A binder at this site on an actinomycete carrier domain-containing protein had to contend with mixed chemistry: helical leucines lay among negatively charged glutamates, next to polar strand residues and a terminal tryptophan. All structures and outcomes described here were computed rather than measured, with binding judged from the predicted interfaces.

Target sequence: MTAPEAQVDTELRPRVVEAMTEVIARLSERDGPVTEDMDMADELGLSSSLGLELLLEVEERLGVQIDVENMRTDELRTVGQLATFIASHCRPW

Starting nanobody (VHH): QLQLVESGGGLVQAGGSMRLSCAASRNSGISYMGWHRQAPGKQRELVAKIGRTRIKYADSVKGRFTISRDNTKNTVYLQMNSLKVEDTAVYYCAAYELLSGRQYWGQGTQVTVSS

In silico complex, binder last:
């Protein structure tokens, strides 16, 4: 028996992707575009402290509070996976 | 692990002004800081909160209170103007840490507005 699955806000998700991409481009040392398929740690070099900064910046840019209670970091490896989590686990600020 | 030290407070005449300060031992991982208050016999209520740029006020204090922060000192201020007897309460500094989901509280400072 699994908990009910949170609904992805399909209007919010593109905004989350855009915000994440812009923040990662600033925090990352790599050249080239940031895409949803990229692994945040292995391909983009984001440490846990930079990952926290990413979340805080996304909250600020989008005016939301992200609920991290059920966040499973071993299942949220790519930019797209985290974007989906955020778009389904936040509330207005 | 996160400590909040409040200062300010005291007795003031209605119509007067007062400024509260709250210094945090760190600012990393903090989503927002703010102020709550609790009057005798009432539930603690949000007064104001401030993120990096976003600010929210309770309706009862809009236009009279101003929250601000000095990131170089990890300090948040609450400027309270046009004080009313109804503003009498213990004022608590609060900070919300994103990854833990924890809200940290100061010890509180009494504000008493006399007519």
């Amino acid at each position: 028996m699994t908990a009910p699955e949170a609904q992805v806000d399909t209007e919010l998700r593109p905004r989350v992707v855009e915000a994440m991409t812009e923040v990662i481009a600033r925090l990352s040392e790599r050249d080239g575009p940031v895409t949803e398929d990229m692994d945040m740690a292995d391909e983009l070099g984001l440490s846990s402290s930079l990952g926290l900064e990413l979340l805080l910046e996304v909250e600020e840019r989008l005016g939301v509070q992200i609920d991290v209670e059920n966040m499973r970091t071993d299942e949220l490896r790519t930019v797209g996976q985290l974007a989906t989590f955020i778009a389904s686990h936040c509330r207005p600020w | 692990q996160l400590q909040l030290v409040e200062s300010g407070g005291g007795l003031v005449q209605a119509g007067g002004s007062m400024r509260l300060s709250c210094a945090a031992s760190r600012n990393s991982g903090i989503s927002y800081m703010g102020w709550h208050r609790q009057a005798p016999g009432k539930q603690r209520e949000l007064v104001a909160k401030i993120g990096r740029t976003r600010i929210k006020y309770a309706d009862s204090v809009k236009g009279r209170f101003t929250i601000s922060r000095d990131n170089t000192k990890n300090t948040v201020y609450l400027q309270m103007n046009s004080l009313k007897v109804e503003d009498t309460a213990v004022y608590y500094c609060a900070a919300y840490e994103l990854l833990s989901g924890r809200q940290y509280w100061g010890q509180g400072t009494q504000v008493t507005v006399s007519s």

Residues were numbered sequentially along each chain, without an antibody scheme. In the starting model, binder R52 in CDR2 formed salt bridges with target E53 and E57, while binder T53 and R54 hydrogen-bonded to target E60. Binder Y32, K49, R54 and K56 gathered around target W93, and L98 and L99 of CDR3 rested against the target's helical leucines. Each design was made from, and compared with, the best one so far, termed the parent sequence.

The first design combined G29A, L98M and L99Y and was predicted to be very harmful to binding. In the parent, G29 grazed target L52 and L56, L98 lay against target L55, L56, E59 and V68, and L99 met target L52. The variant could not be placed reliably. Added bulk may have crowded this patch, but no single change could be blamed.

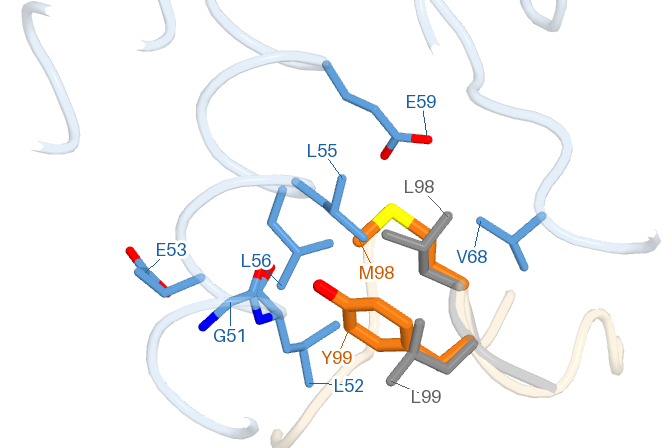
L98M and L99Y overlaid on the parent pose near target L52, L55, L56 and V68, with old side chains gray, new ones orange and target residues blue. Throughout, dashed lines are the polar contacts of just the one model drawn; the description keeps to bonds found in a majority of the models.

In the calculations, Y32R, R54L and E97T together appeared to boost binding. In CDR1, Y32 had simply leaned on target W93. R32 kept that contact and added a salt bridge to target E59 and a hydrogen bond to Q65, despite the like charge of target R91 nearby. L54 traded the arginine's hydrogen bonds with target E60 for packing, while retaining G63 and W93. Position 97 made no lasting contact in either form. Elsewhere, binder R52 reached target L56, and binder Y96 hydrogen-bonded to the backbone of target V68. This design became the parent sequence.

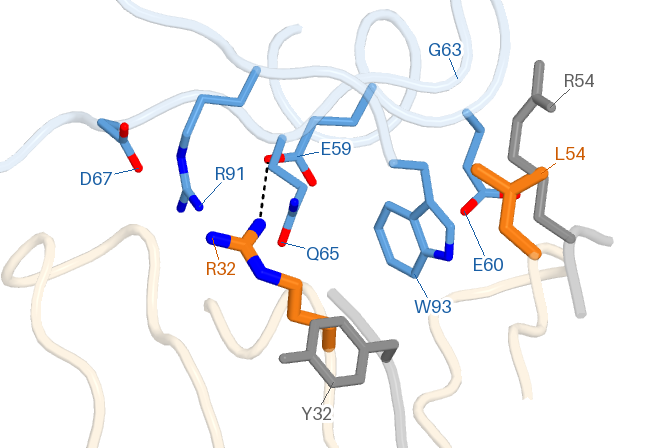
Y32R and R54L with target E59, E60, Q65, R91 and W93.

Predicted affinity for the K49E, I50V and Y96P variant fell sharply. K49 had hydrogen-bonded to target Q65 and touched W93, which binder I50 only brushed, and Y96 had bonded to the target backbone at I66 and V68. No dependable pose emerged. Charge reversal near an acidic surface and a backbone constrained by proline were both plausible causes.

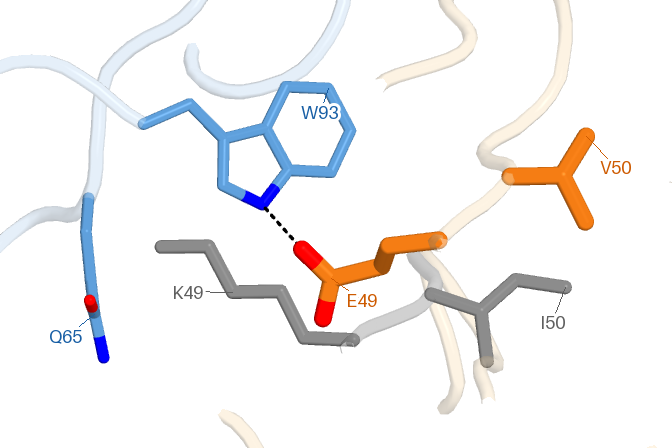
K49E and I50V beside target Q65 and W93.

The lone reversion R32Y was classed as severely compromising predicted affinity. It removed the arginine that engaged target E59, Q65 and W93, and the binding mode became uncertain. Position 32 therefore mattered in its own right, at least alongside binder L54 and T97, probably because tyrosine could not supply the salt bridge.

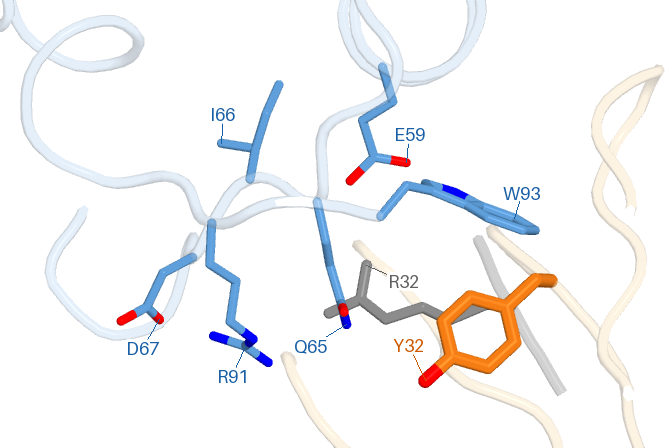
R32Y among target E59, Q65, D67 and W93.

The binder bearing G101L was predicted to fall far short of the parent sequence. G101 in CDR3 had only skimmed target V68 and E69, yet the leucine variant found no convincing placement. Such faint contacts did not explain the loss, although the loop may have needed glycine's small size or flexibility.

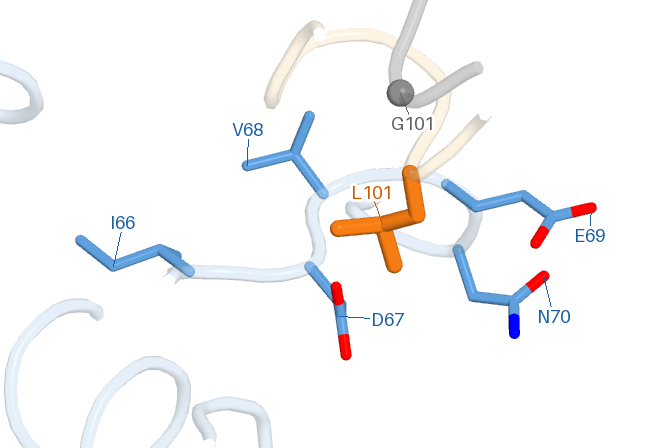
G101L overlaid on the parent pose near target V68 and E69.

A design with R32K, I50F and S100Y was expected to bind much more loosely. I50 and S100 had lain at the fringe, by target W93 and E69 respectively, and the new complex was poorly defined. Lysine kept the charge of R32 but perhaps could not span target E59 and Q65 as a guanidinium group did. Either new aromatic ring could also have interfered.

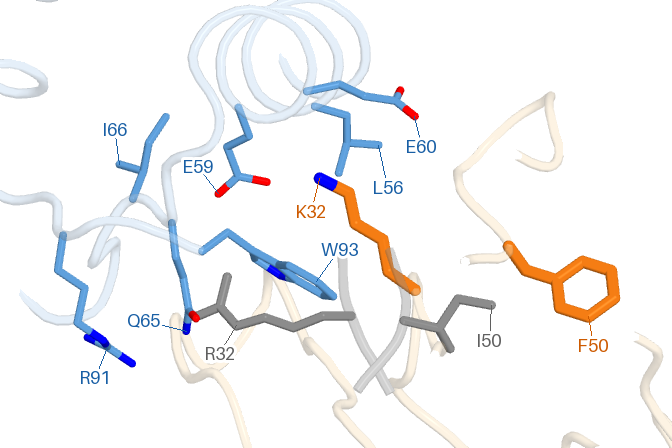
R32K and I50F with target E59, Q65 and W93.

For modelled binding, the combination of R52P, Y96M and L99S was highly detrimental. It replaced the arginine paired with target E53 and E57, the tyrosine bonded to the target backbone and the leucine against target L52. No trustworthy pose remained, and these losses could not be separated.

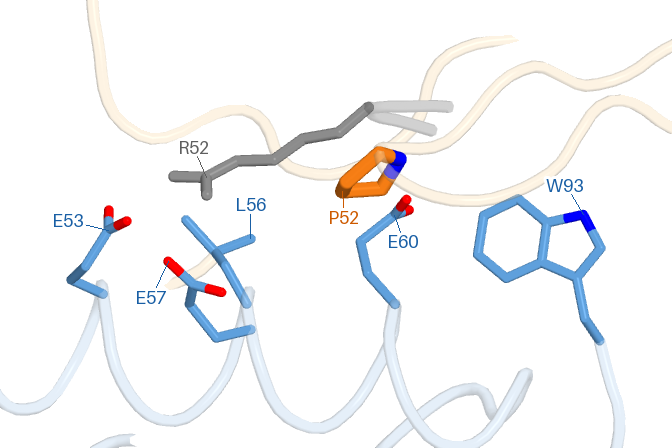
R52P overlaid on the parent pose near target E53, E57 and E60.

The single change L98H appeared to weaken predicted binding greatly. Leucine had covered target L55, L56 and V68, whereas histidine retained only L56 and hydrogen-bonded to E59. The binder shifted, bringing its L99 to target L55, L56 and E59, but its R32 lost the salt bridge to E59 and its K49 the hydrogen bond to target Q65. A polar ring seemed ill suited to this largely nonpolar patch.

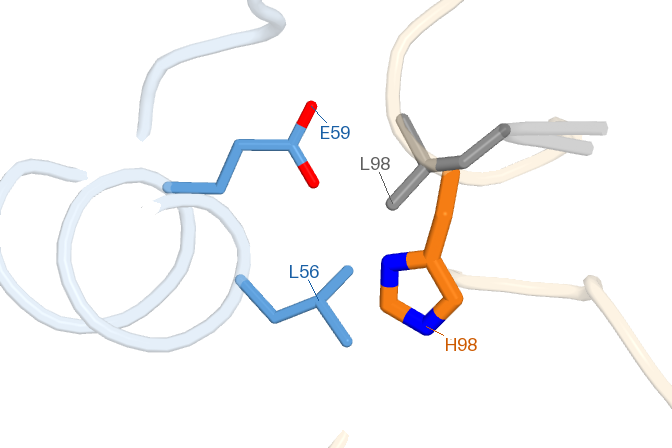
L98H near target L56 and E59, with the parent binder overlaid on the new pose.

Predicted affinity for the K49W variant dropped steeply. Lysine had both bonded to target Q65 and lain along W93, and the variant gave no credible complex. A rigid, bulky indole probably could not fit where the slender, flexible chain had.

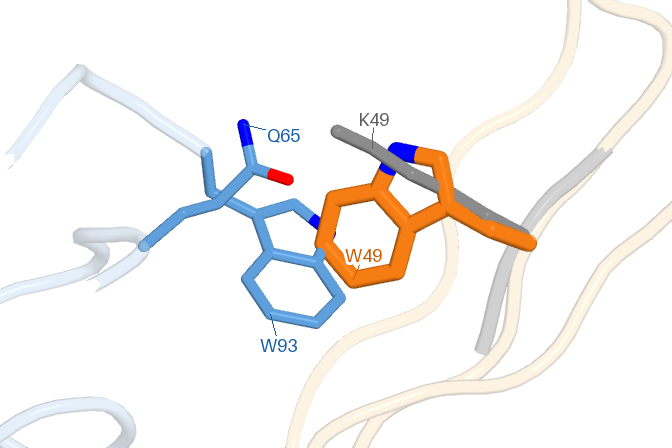
K49W overlaid on the parent pose beside target Q65 and W93.

With I50E, L54I and L98Y, computed affinity was badly impaired. I50 had been marginally in touch with target W93, L54 had contacted target E60, G63 and W93, and L98 had occupied the nonpolar patch. Without a reliable pose, the added charge, altered branching and phenolic ring all remained possible causes.

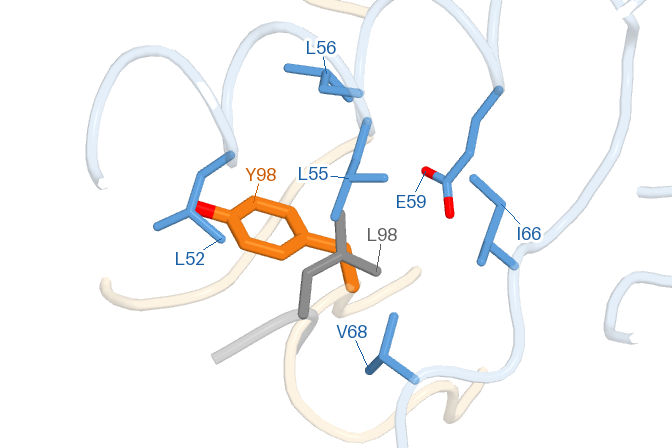
L98Y with target L55, L56, E59, I66 and V68.

The binder carrying S31K, K49R and T53K substantially underperformed the parent sequence in the predictions. S31 had sat loosely by target L56, E59 and W93, while K49 and T53 had hydrogen-bonded to target Q65 and E60 respectively. The new arrangement was unresolved, suggesting that extra positive charge was not sufficient even on an acidic surface.

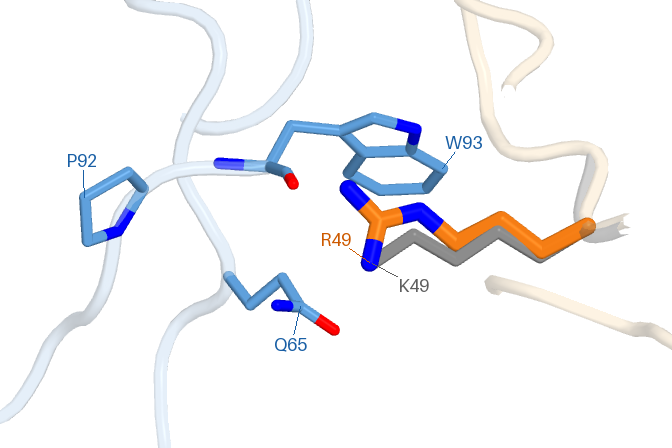
K49R overlaid on the parent pose near target Q65, P92 and W93.

The L98F design was predicted to bind more tightly than the parent sequence. Phenylalanine preserved leucine's contacts with target L55, L56 and V68 and extended to E59 and I66, although binder R52 no longer rested on target L56. The larger nonpolar ring probably filled the space between helix and strand more completely. F98 was carried forward.

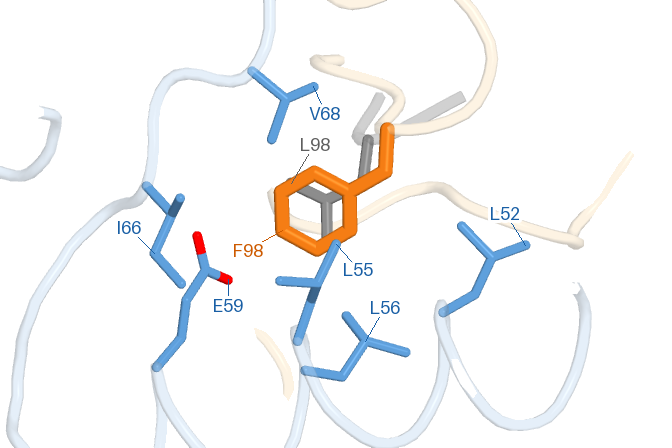
L98F among target L55, L56, E59, I66 and V68.

For predicted binding, I50M, F98G and L99I were together very damaging. Positions 50 and 99 had made limited contact, with target W93 and L52 respectively, whereas F98 had spanned the nonpolar patch. No clear pose was obtained. Loss of the ring was the likeliest cause, though it was not tested alone.

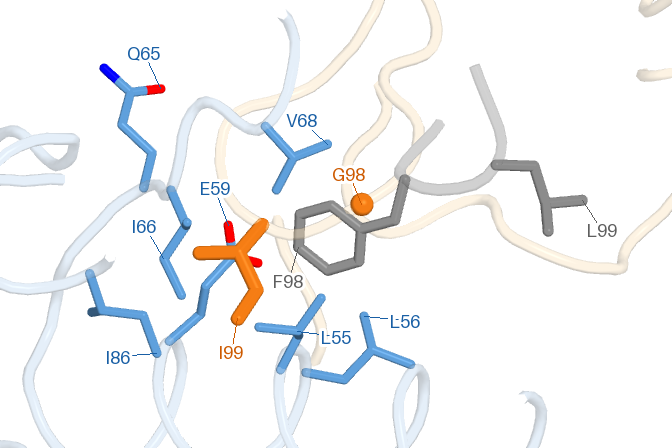
F98G and L99I overlaid on the parent pose near target L55, L56, I66 and V68.

According to the modelling, S31T, L54M and F98L strongly undermined binding. T31 settled against target L56, M54 contacted target E59, E60 and W93 but left G63, and binder K56 gained a hydrogen bond to the W93 backbone. L98 touched target L52 but gave up E59 and I66. Undoing the phenylalanine probably contributed, but the contacts did not account for so large a decline.

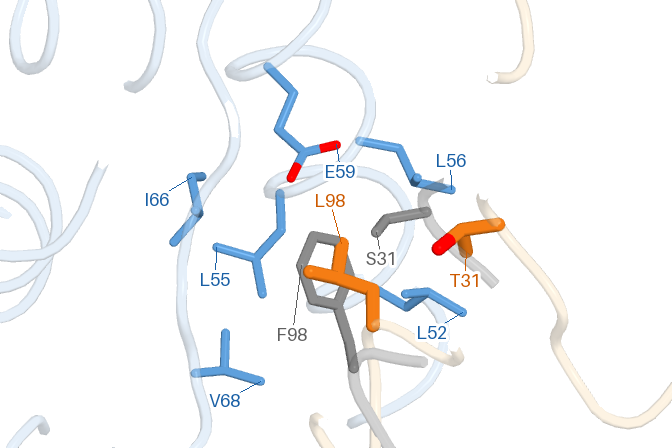
F98L and S31T with target L52, L56, E59 and I66.

Predicted affinity for the S28P, T53E and L99V variant rose. P28 brushed target L52, where serine had made no stable contact, and V99 touched L52 more lightly than leucine had. T53 had hydrogen-bonded to and packed against target E60. Binder E53 bonded to it through the backbone, and binder R52 and L54 gained similar bonds. These may have outweighed the repulsion between the two glutamates, but no change was isolated. All three entered the parent sequence.

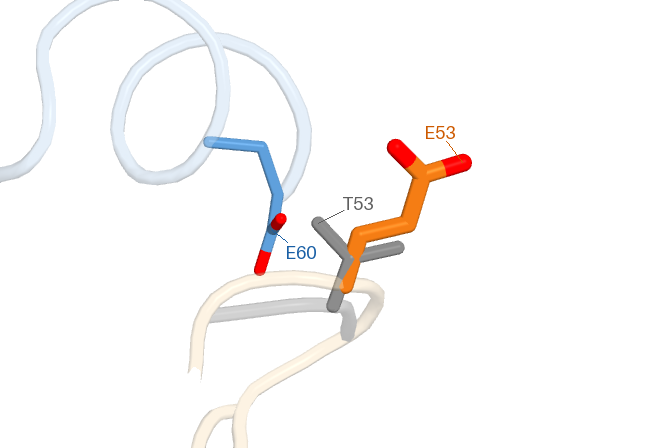
T53E beside target E60.

I30W was classed as a major loss of predicted affinity. Isoleucine had made only glancing contact with target L56, and the variant could not be positioned with confidence. The contact itself explained little, though tryptophan may have crowded or reshaped CDR1.

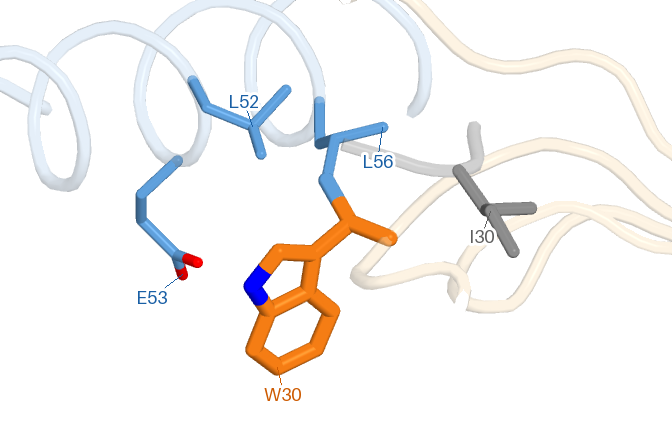
I30W near target L52, E53 and L56.

The binder bearing F98M was predicted to underperform the parent sequence. Methionine kept target L55, L56, E59 and V68 and added L52, but it lost I66, and binder R32 lost a salt bridge that the parent made with target D67. A flexible chain seemed to fill this space less well than the flat ring.

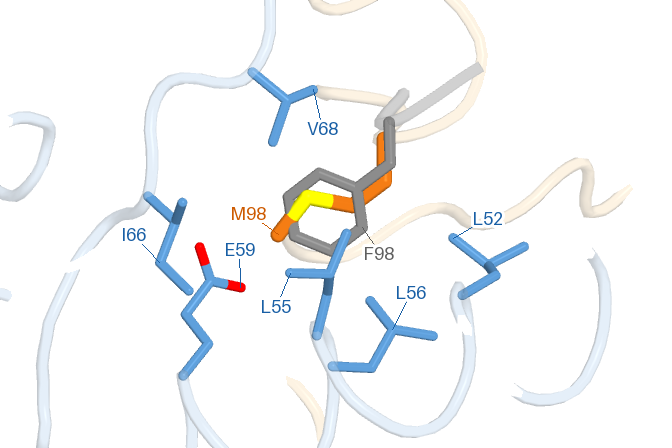
F98M among target L52, L55, L56, I66 and V68.

The best design overall carried S28P, Y32R, T53E, R54L, E97T, L98F and L99V. It was predicted to bind far better than the starting nanobody, and its interface was modelled with confidence.

Final sequence: QLQLVESGGGLVQAGGSMRLSCAASRNPGISRMGWHRQAPGKQRELVAKIGRELIKYADSVKGRFTISRDNTKNTVYLQMNSLKVEDTAVYYCAAYTFVSGRQYWGQGTQVTVSS

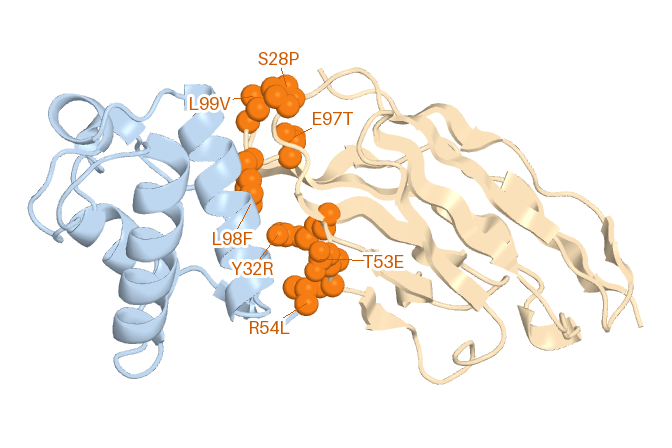
The whole final complex, with the target pale blue, the binder pale orange and side chains differing from the start as orange spheres.

The predictions favored a nonpolar anchor flanked by precisely placed positive charges. The clearest preferences were for binder F98 against target L55, L56, I66 and V68, and for binder R32 engaging target E59, Q65 and D67. They also favored keeping binder K49 beside target Q65 and W93. Other positions were supported mainly by their modelled contacts: R52 paired with target E53 and E57, the backbone of binder residues 52 to 54 held target E60, L54 and K56 lay on target W93, and Y96 bonded to the backbone of target V68. The predictions disfavored histidine and, less severely, methionine at binder position 98, a return to tyrosine at 32, and bulkier side chains at 30, 49 and 101. Net charge was a poor guide, since a design that added lysines fared much worse, while one that added a glutamate and gained backbone hydrogen bonds fared better.